The target is Axin interactor, dorsalization-associated protein: MTLLTIRIEKIGLKDAGQCIDPYITVSVKDLNGIDLTPVQDTPVASRKEDTYVHFNVDIEIQKHVEKLTKGAAIFFEFKHYKPKKRFTSTKWFAFMEMDEIKPGANCNRTVQETH

The starting binder is a nanobody, numbered sequentially along its chain: QVQLVESGGGLVQAGGSLRLSCAVSGRTSSTRVVGWFRQAPGKEREFVATILWRVYVPLYADSVKGRFTISRDTAKNMVFLQMNSLKIEDTALYYCAVSLSTGWINGEDESSYDYWGQGTQVTVSS

Folding the sequences together gives this model.
């Protein structure tokens, strides 16, 4: 049985360095949008550049890949604080379908994205 | 490669309801995100709602939260926008749009969307 670990090193998005208190929410959802595992947040990133936000964290998915329902997907939400509205919201999102992950023994995956 | 046709617009009194439909055709296997935008005369096009194609994860503009519901039927290649408690300021041409992006998406930004429909008019009267 396979546990998936996702490493989030850095994320390069237009104007991401201007985001206040950025962090990533990682969730695994079925086809109906229902969470299959506990939702996990990274720490707030403390290192930002103009185009890159550095997290350097590992997220272990809390269920064996073989036990996920068909069509499950991993969601990533880039969250930031909006001072005018005084709440945190999602600015960008991405997802990775579980069908795109090769089955096997213990599997580790690094996530990096640049524009 | 992807074609979008909106329907369901019309004239409705304030407080009423309409349901918009968006038929998605062509190379639909690459569709990742579908959104609704609207444009009132003399204004910039603005975000209304977005939904992920394969997984039901909706997002809404603050101005429509609680009144509008986005949904999809992947078997029929359809996206819907249920609009309740309509207000005069909801009057606009409503567009559906598709993003094929495999990376990070700002669903509220129209530049994230690759294909657009021609729009369906919604007119809310007092």
């Amino acid at each position: 049985m396979t546990l998936l670990t996702i490493r989030i090193e850095k994320i390069g998005l237009k104007d991401a360095g201007q985001c206040i208190d950025p962090y990533i929410t990682v969730s695994v959802k079925d086809l109906n949008g229902i969470d299959l595992t506990p939702v996990q947040d990274t720490p707030v990133a403390s290192r930002k550049e103009d185009t890159y936000v550095h997290f350097n964290v590992d997220i272990e998915i809390q269920k064996h890949v073989e036990k996920l329902t068909k069509g499950a997907a991993i969601f990533f939400e880039f969250k930031h604080y909006k001072p005018k509205k005084r709440f945190t919201s999602t600015k960008w999102f991405a997802f990775m379908e579980m069908d795109e992950i090769k089955p096997g023994a213990n599997c580790n995956r690094t996530v990096q994205e640049t524009h | 490669q992807v074609q979008l046709v909106e329907s369901g617009g019309g004239l409705v009194q304030a407080g009423g309801s309409l349901r918009l439909s968006c038929a998605v055709s062509g190379r639909t296997s690459s569709t990742r995100v579908v959104g609704w935008f609207r444009q009132a005369p003399g204004k910039e096009r603005e975000f209304v709602a977005t939904i992920l194609w394969r997984v039901y994860v909706p997002l809404y503009a603050d101005s429509v939260k609680g009144r509008f519901t986005i949904s999809r039927d992947t078997a029929k290649n359809m996206v819907f926008l249920q609009m309740n408690s309509l207000k005069i300021e909801d009057t606009a041409l409503y567009y559906c749009a598709v993003s094929l992006s495999t990376g990070w998406i700002n669903g509220e930004d129209e530049s994230s969307y690759d294909y657009w429909g021609q729009g369906t008019q919604v007119t809310v009267s007092s």

All structures and effects on binding described here come from a structure prediction model, not from laboratory measurements.

Trial 1 combines R32I in the binder's CDR1 loop with G103W and I105D in CDR3, and predicted binding is greatly reduced. In the starting design, R32 hydrogen-bonds to the backbone of target F95 and forms a salt bridge with target E100, while I105 lies against target F93. The variant cannot be placed reliably, but removing a paired charge and putting aspartate beside an aromatic ring are plausible costs. The starting design remains the template, the design on which the next trial is built.

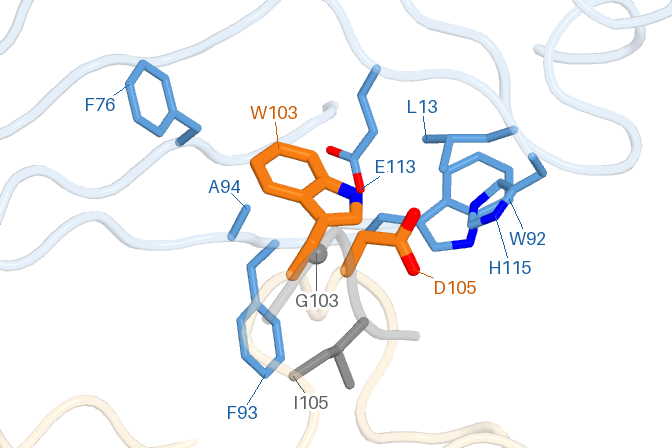
G103W and I105D are overlaid on the earlier pose near target W92, F93 and A94, with old side chains gray, new ones orange and target residues blue. These views use one predicted model apiece and draw its polar contacts as dashes; the text counts only contacts that most of the models share.

Trial 2 makes L52S, R54Y and Y56S in CDR2, along with G103A, and gives a large predicted loss. Template L52 touches target F75, F93 and F95, and R54 pairs with target E97 and D99. No dependable pose emerges, though serine seems poorly suited to covering those rings and tyrosine cannot supply arginine's charge.

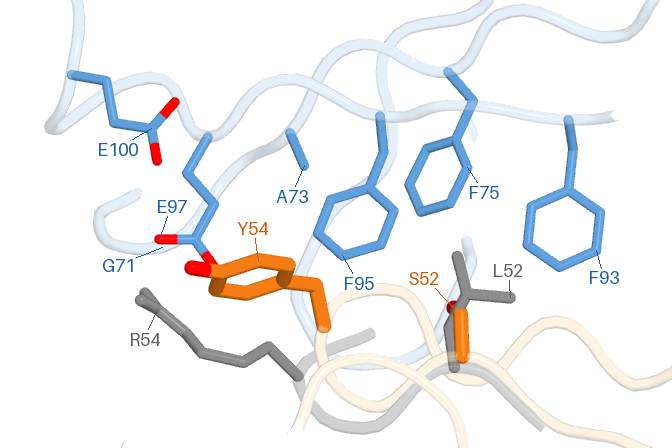
R54Y and L52S are overlaid on the earlier pose near target F75, F93, F95 and E97.

With L52W and G103N in trial 3, the modelled interface deteriorates. W52 meets the same phenylalanines as leucine did. N103 reaches target R109, where glycine only brushed the surface, and neighbouring binder W104 loses target L13. The extra bulk may disturb the fit, but either substitution could be responsible.

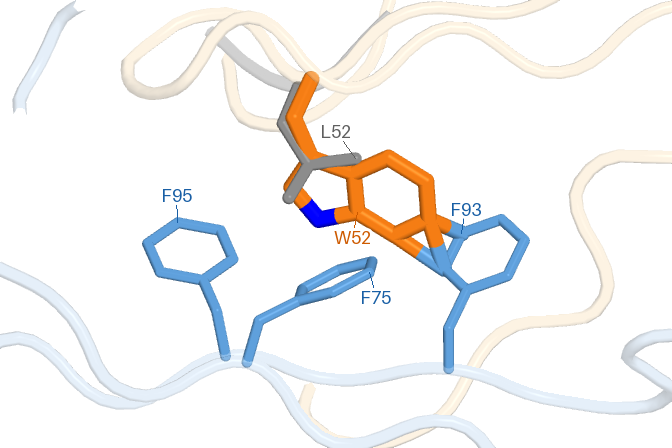
L52W is shown with target F75, F93 and F95.

Trial 4, with V55E, G103Y and W104I, is less likely to bind, by the model. Template W104 nestles among target I11, L13, F76, F78, W92 and F93, a hydrophobic pocket suited to its broad ring. In the variant the binder shifts: I104 lies at target F95, Y103 at M96 and E55 at G33 and F75. Leaving the pocket probably contributes to the loss.

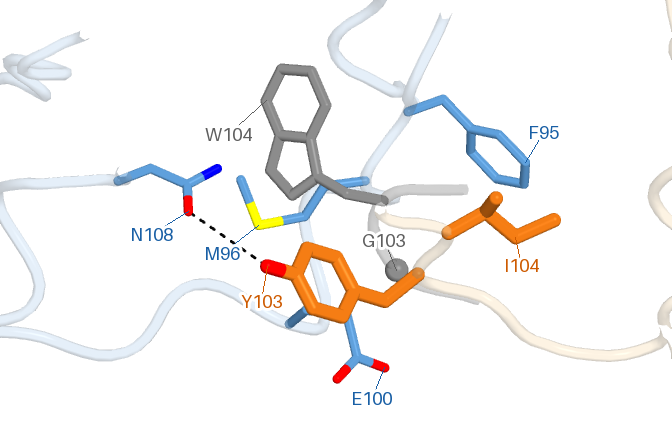
W104I and G103Y appear near target F95 and M96, with the old binder overlaid on the new pose.

Trial 5 pairs L52P with V55I in CDR2, and predicted affinity rises. P52 keeps target F75 and F95 but gives up F93. I55 settles against target A73, which valine only grazed, and binder V33 gains target F95. A closer nonpolar fit may explain the gain, and both substitutions enter the template.

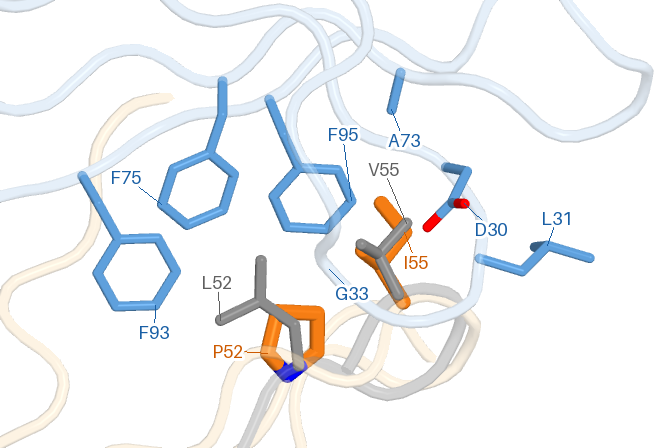
V55I and L52P are shown with target A73, F75, F93 and F95.

Trial 6 introduces R32V, R54V, V57I and I105W, and predicted affinity falls sharply. Template R32 holds target F95 and E100, V57 touches target K29 and F75, and I105 sits on target F93, while R54 now makes only glancing contact. The variant has no reliable pose, so lost R32 bonds and crowding at 105 are only possible explanations.

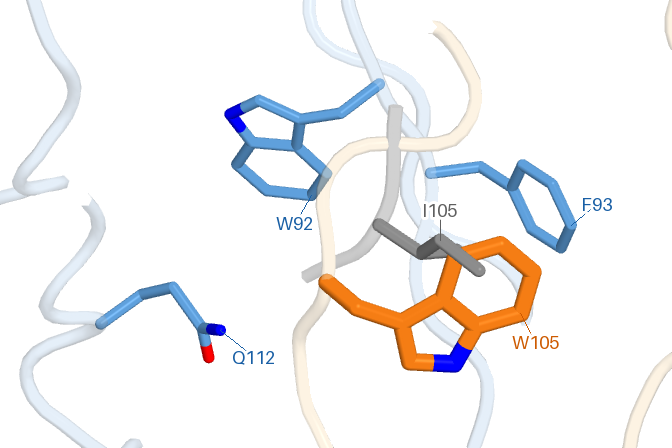
I105W is shown with target W92, F93 and Q112.

Trial 7 changes CDR3 through L100E, I105L, G107Y and E108D, for a predicted gain. L105 preserves isoleucine's packing and backbone hydrogen bond with target F93. Where glycine hardly reached the target, Y107 lies along T90, K91 and F93 and hydrogen-bonds to the T90 backbone. Binder positions 100 and 108 make no lasting contact before or after. Tyrosine is the most visible explanation, though it is not tested alone, and all four substitutions are carried forward.

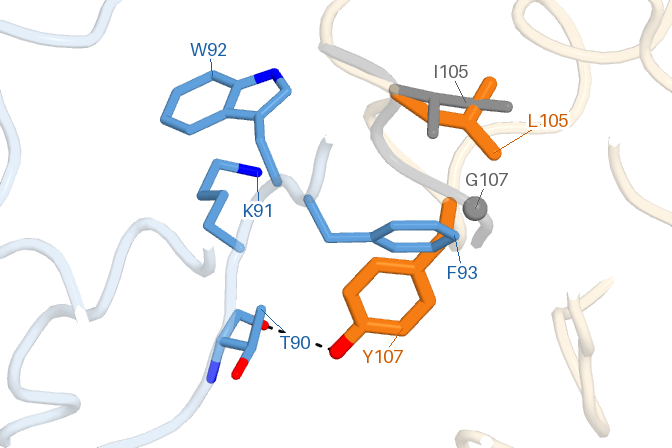
I105L and G107Y are shown along target T90, K91, W92 and F93.

In trial 8, Y56H, V57I, G103I and Y107L leave predicted binding essentially unchanged. H56 retains the backbone bond to target L31 and adds one to G33, I57 keeps valine's partners, and I103 still only skims the surface. L107 touches target T90 and F93, bonding to the backbone of K91 instead of T90. Elsewhere, binder framework residue D62 loses its salt bridge to target K85. Gains and losses may cancel, and the template stays.

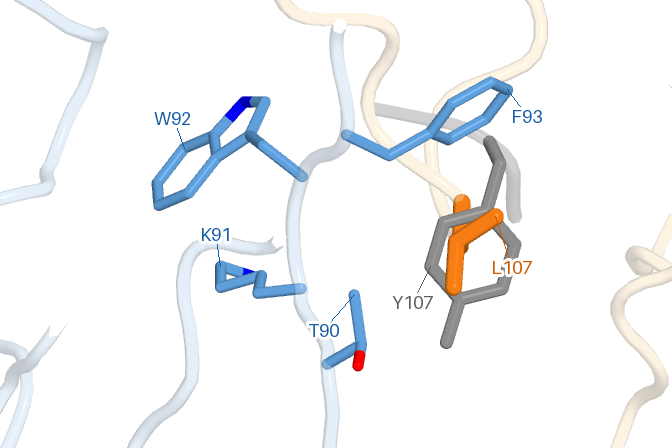
Y107L is shown with target T90, K91, W92 and F93.

Trial 9 tries T31I in CDR1 and S101I in CDR3, and the modelled interface is about as good as before. Neither position steadily touches the target with either side chain, so the added hydrophobic surface presumably has nothing to cover. The variant is set aside.

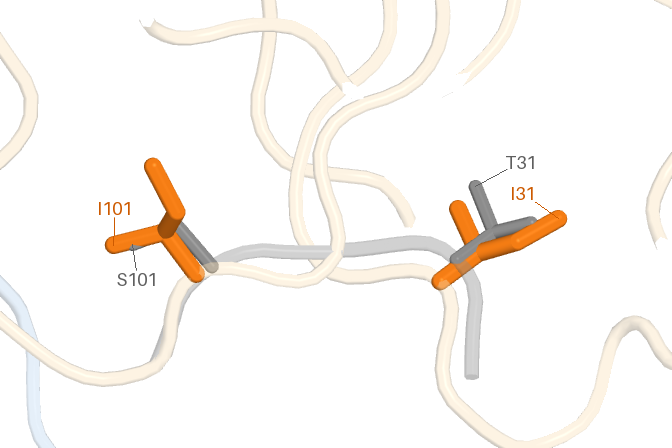
T31I and S101I are shown with no target residue close enough to draw.

Predicted binding is reduced in trial 10, which makes I55F and W104R. F55 extends isoleucine's contacts to target D30, G71, A72 and E97. However, R104 only grazes target F93 and A94, the binder shifts, and its R32 lets go of target F95. A flexible, charged side chain probably cannot replace tryptophan in the hydrophobic pocket, whatever position 55 adds.

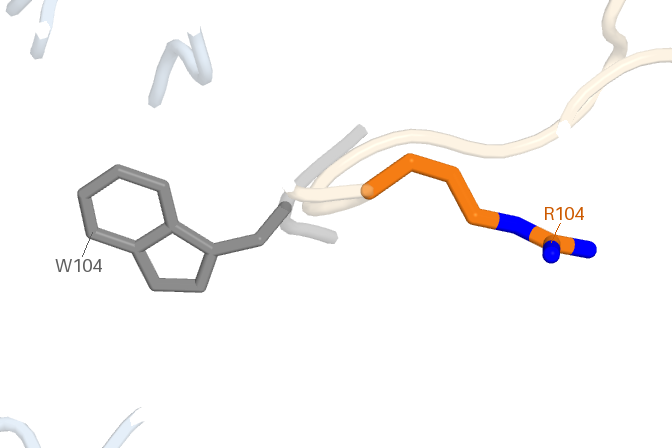
W104R is shown with the old binder overlaid on the new pose and no target residue within drawing range.

Trial 11 brings R54T, Y56F and L105T, and the result is a predicted loss. T54 replaces the salt bridge to target E97 with a hydrogen bond. F56 keeps target L31 and N32, and T105 keeps target F93. Since the partners persist, the cost may lie in the kind of contact: a neutral group facing an acid, and a smaller, more polar one facing a ring.

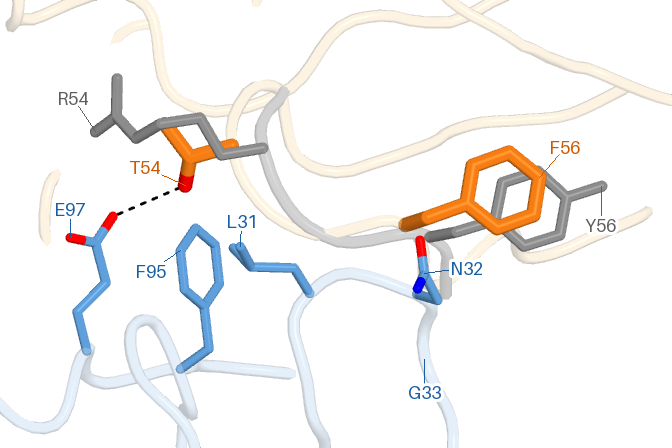
Y56F and R54T are shown with target L31, N32 and E97.

After V57S and N106A in trial 12, predicted affinity falls. S57 still touches target F75 but loses K29, A106 stays against target W92 as asparagine did, and binder V33 loses target F93. Thinner packing from the smaller side chains is a reasonable interpretation.

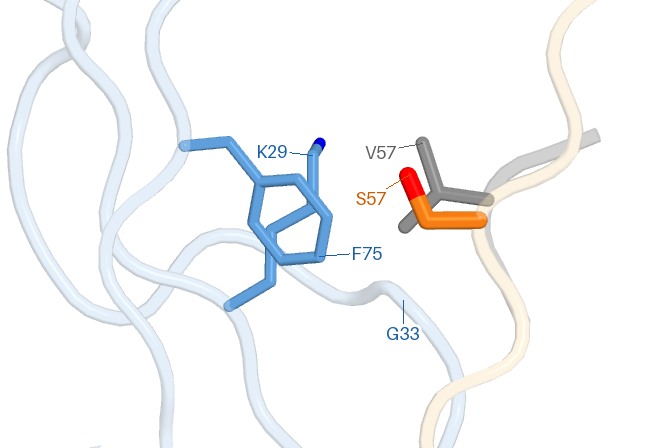
V57S is shown with target K29, G33 and F75.

Trial 13 combines R32F and V57M, and the modelled interface deteriorates. M57 keeps target K29 and F75, whereas F32 holds none of arginine's contacts, and binder V33 also loses target F95. This points toward position 32, where a phenyl ring offers neither a charge nor a hydrogen bond donor.

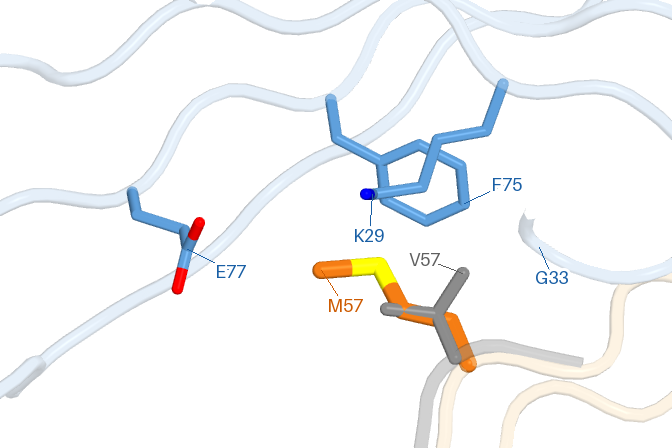
V57M is shown with target K29, F75 and E77.

Trial 14, carrying R32K, R54S, Y56W and L105G, is much less likely to bind, by the model. K32 pairs with target E97 and E100 but lacks the bond to the F95 backbone. S54 trades its salt bridge for a hydrogen bond, and W56 keeps tyrosine's contacts. G105 loses its grip on target F93, while binder W104 loses target I11, L13 and F78. This suggests that residue 105 helps seat its neighbour in the pocket.

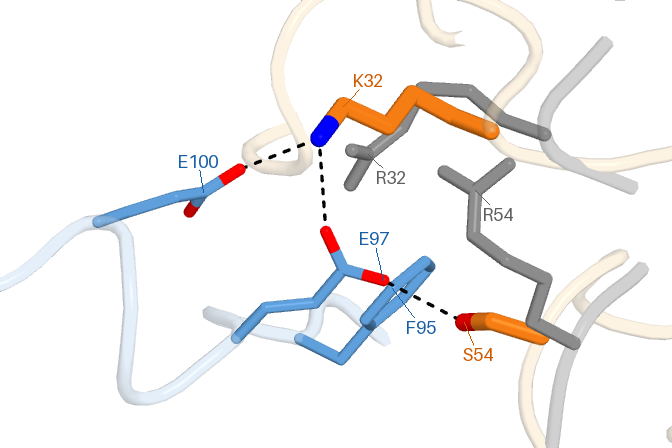
R32K and R54S are shown with target F95, E97 and E100.

In trial 15, R54H and I55V reduce predicted binding. H54 touches target E97 without a salt bridge, as expected of a mostly neutral side chain. The shorter V55 keeps target L31 and F75 but no longer reaches A73. Either change could account for the result.

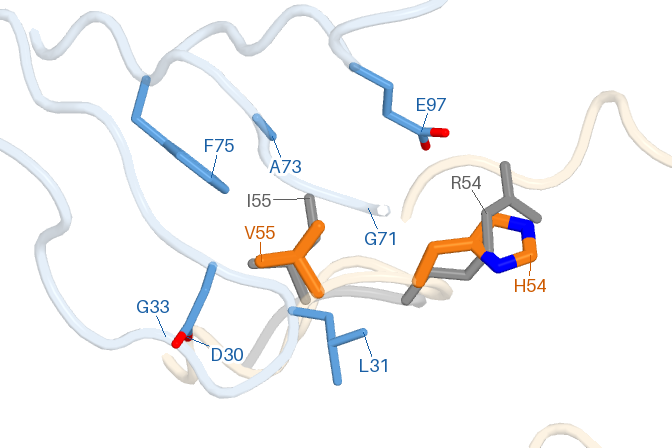
I55V and R54H are shown with target L31, A73, F75 and E97.

Trial 16 makes R32I, G103R and L105T, with a large predicted loss. I32 touches target F95 without arginine's polar bonds, and R103 finds no stable partner. Unlike in trial 11, T105 loses its backbone bond to target F93, and binder W104 slips from target L13 and F78. Loosening CDR1 and CDR3 together may explain the size of the loss.

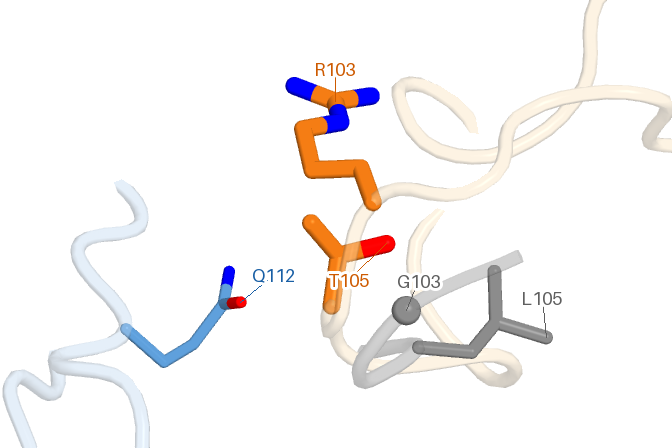
L105T and G103R appear near target Q112, with the old binder overlaid on the new pose.

Trial 17 adds T31I, I55Y and E110P to the template from trial 7, and the modelled interface improves. Y55 keeps target L31, A73 and F75, adds D30, G71, F95 and E97, and hydrogen-bonds to the G71 backbone. A ring with a polar tip seems well matched to this mix of nonpolar surface and exposed backbone. Binder N106 also gains a hydrogen bond to target K91, although binder V33 and P52 lose some packing. Positions 31 in CDR1 and 110 in CDR3 stay out of steady contact, but indirect effects cannot be excluded. This variant becomes the template.

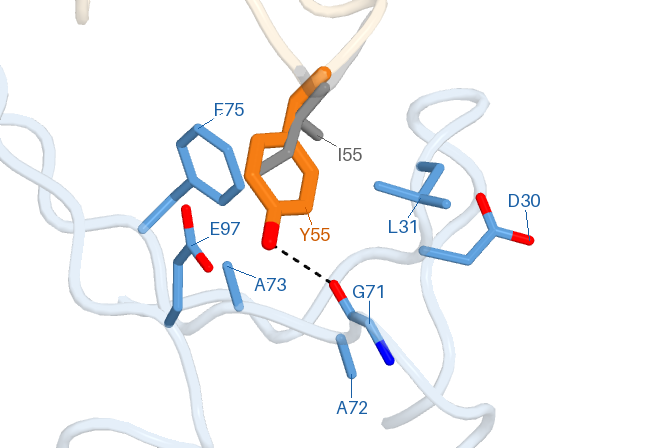
I55Y is shown with target D30, L31, G71, A73, F75 and E97.

With R32K and N106T in trial 18, predicted affinity falls. K32 only brushes target F95, losing arginine's packing and its bond to the backbone there. T106 keeps target W92 but drops the hydrogen bond to K91. Both substitutions look conservative, yet these bonds probably depend on the exact reach and shape of the side chain.

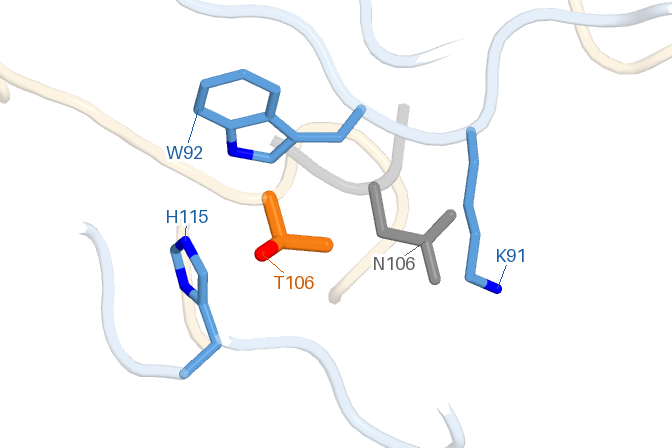
N106T is shown with target K91, W92 and H115.

The best design overall comes from trial 17 and carries T31I, L52P, V55Y, L100E, I105L, G107Y, E108D and E110P. Its interface is modelled with confidence, and its predicted binding is greatly improved over the start.

Its sequence is: QVQLVESGGGLVQAGGSLRLSCAVSGRTSSIRVVGWFRQAPGKEREFVATIPWRYYVPLYADSVKGRFTISRDTAKNMVFLQMNSLKIEDTALYYCAVSESTGWLNYDDPSSYDYWGQGTQVTVSS

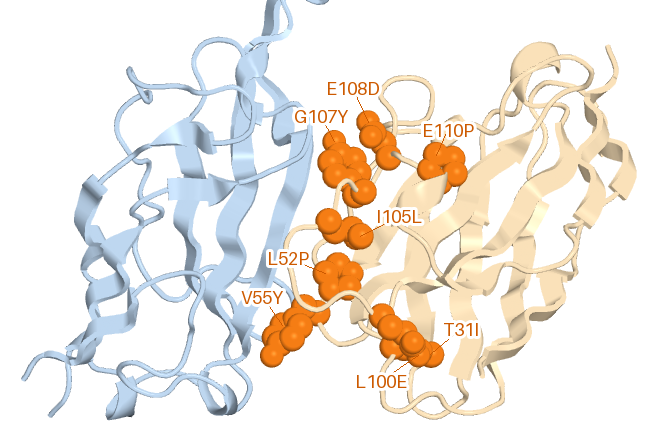
The final complex is shown with the target pale blue, the binder pale orange and side chains that differ from the start as orange spheres.

The predictions favor a binder that covers the target's aromatic strand surface around F75, F93 and F95 and fills the adjoining pocket. In CDR3, that means tryptophan at 104, leucine or isoleucine at 105 with its backbone bonded to target F93, asparagine at 106, and tyrosine, or perhaps leucine, at 107. In CDR2, they favor tyrosine at 55 and nonpolar side chains of modest size at 52 and 57. Position 56 bonds through its backbone and keeps that bond with several different rings. Arginine is preferred at 32, reaching the backbone of target F95, and at 54, facing target E97. Binder V33 and L59 on target F93, and D62 opposite target K85, complete the interface but are never varied.

The predictions argue against replacing W104 or either arginine, putting serine at 52 or 57, or placing glycine, a polar residue or tryptophan at 105. Added hydrophobicity away from the contact surface shows no predicted benefit by itself. Because every trial changes several residues, each of these preferences is an inference from combined substitutions.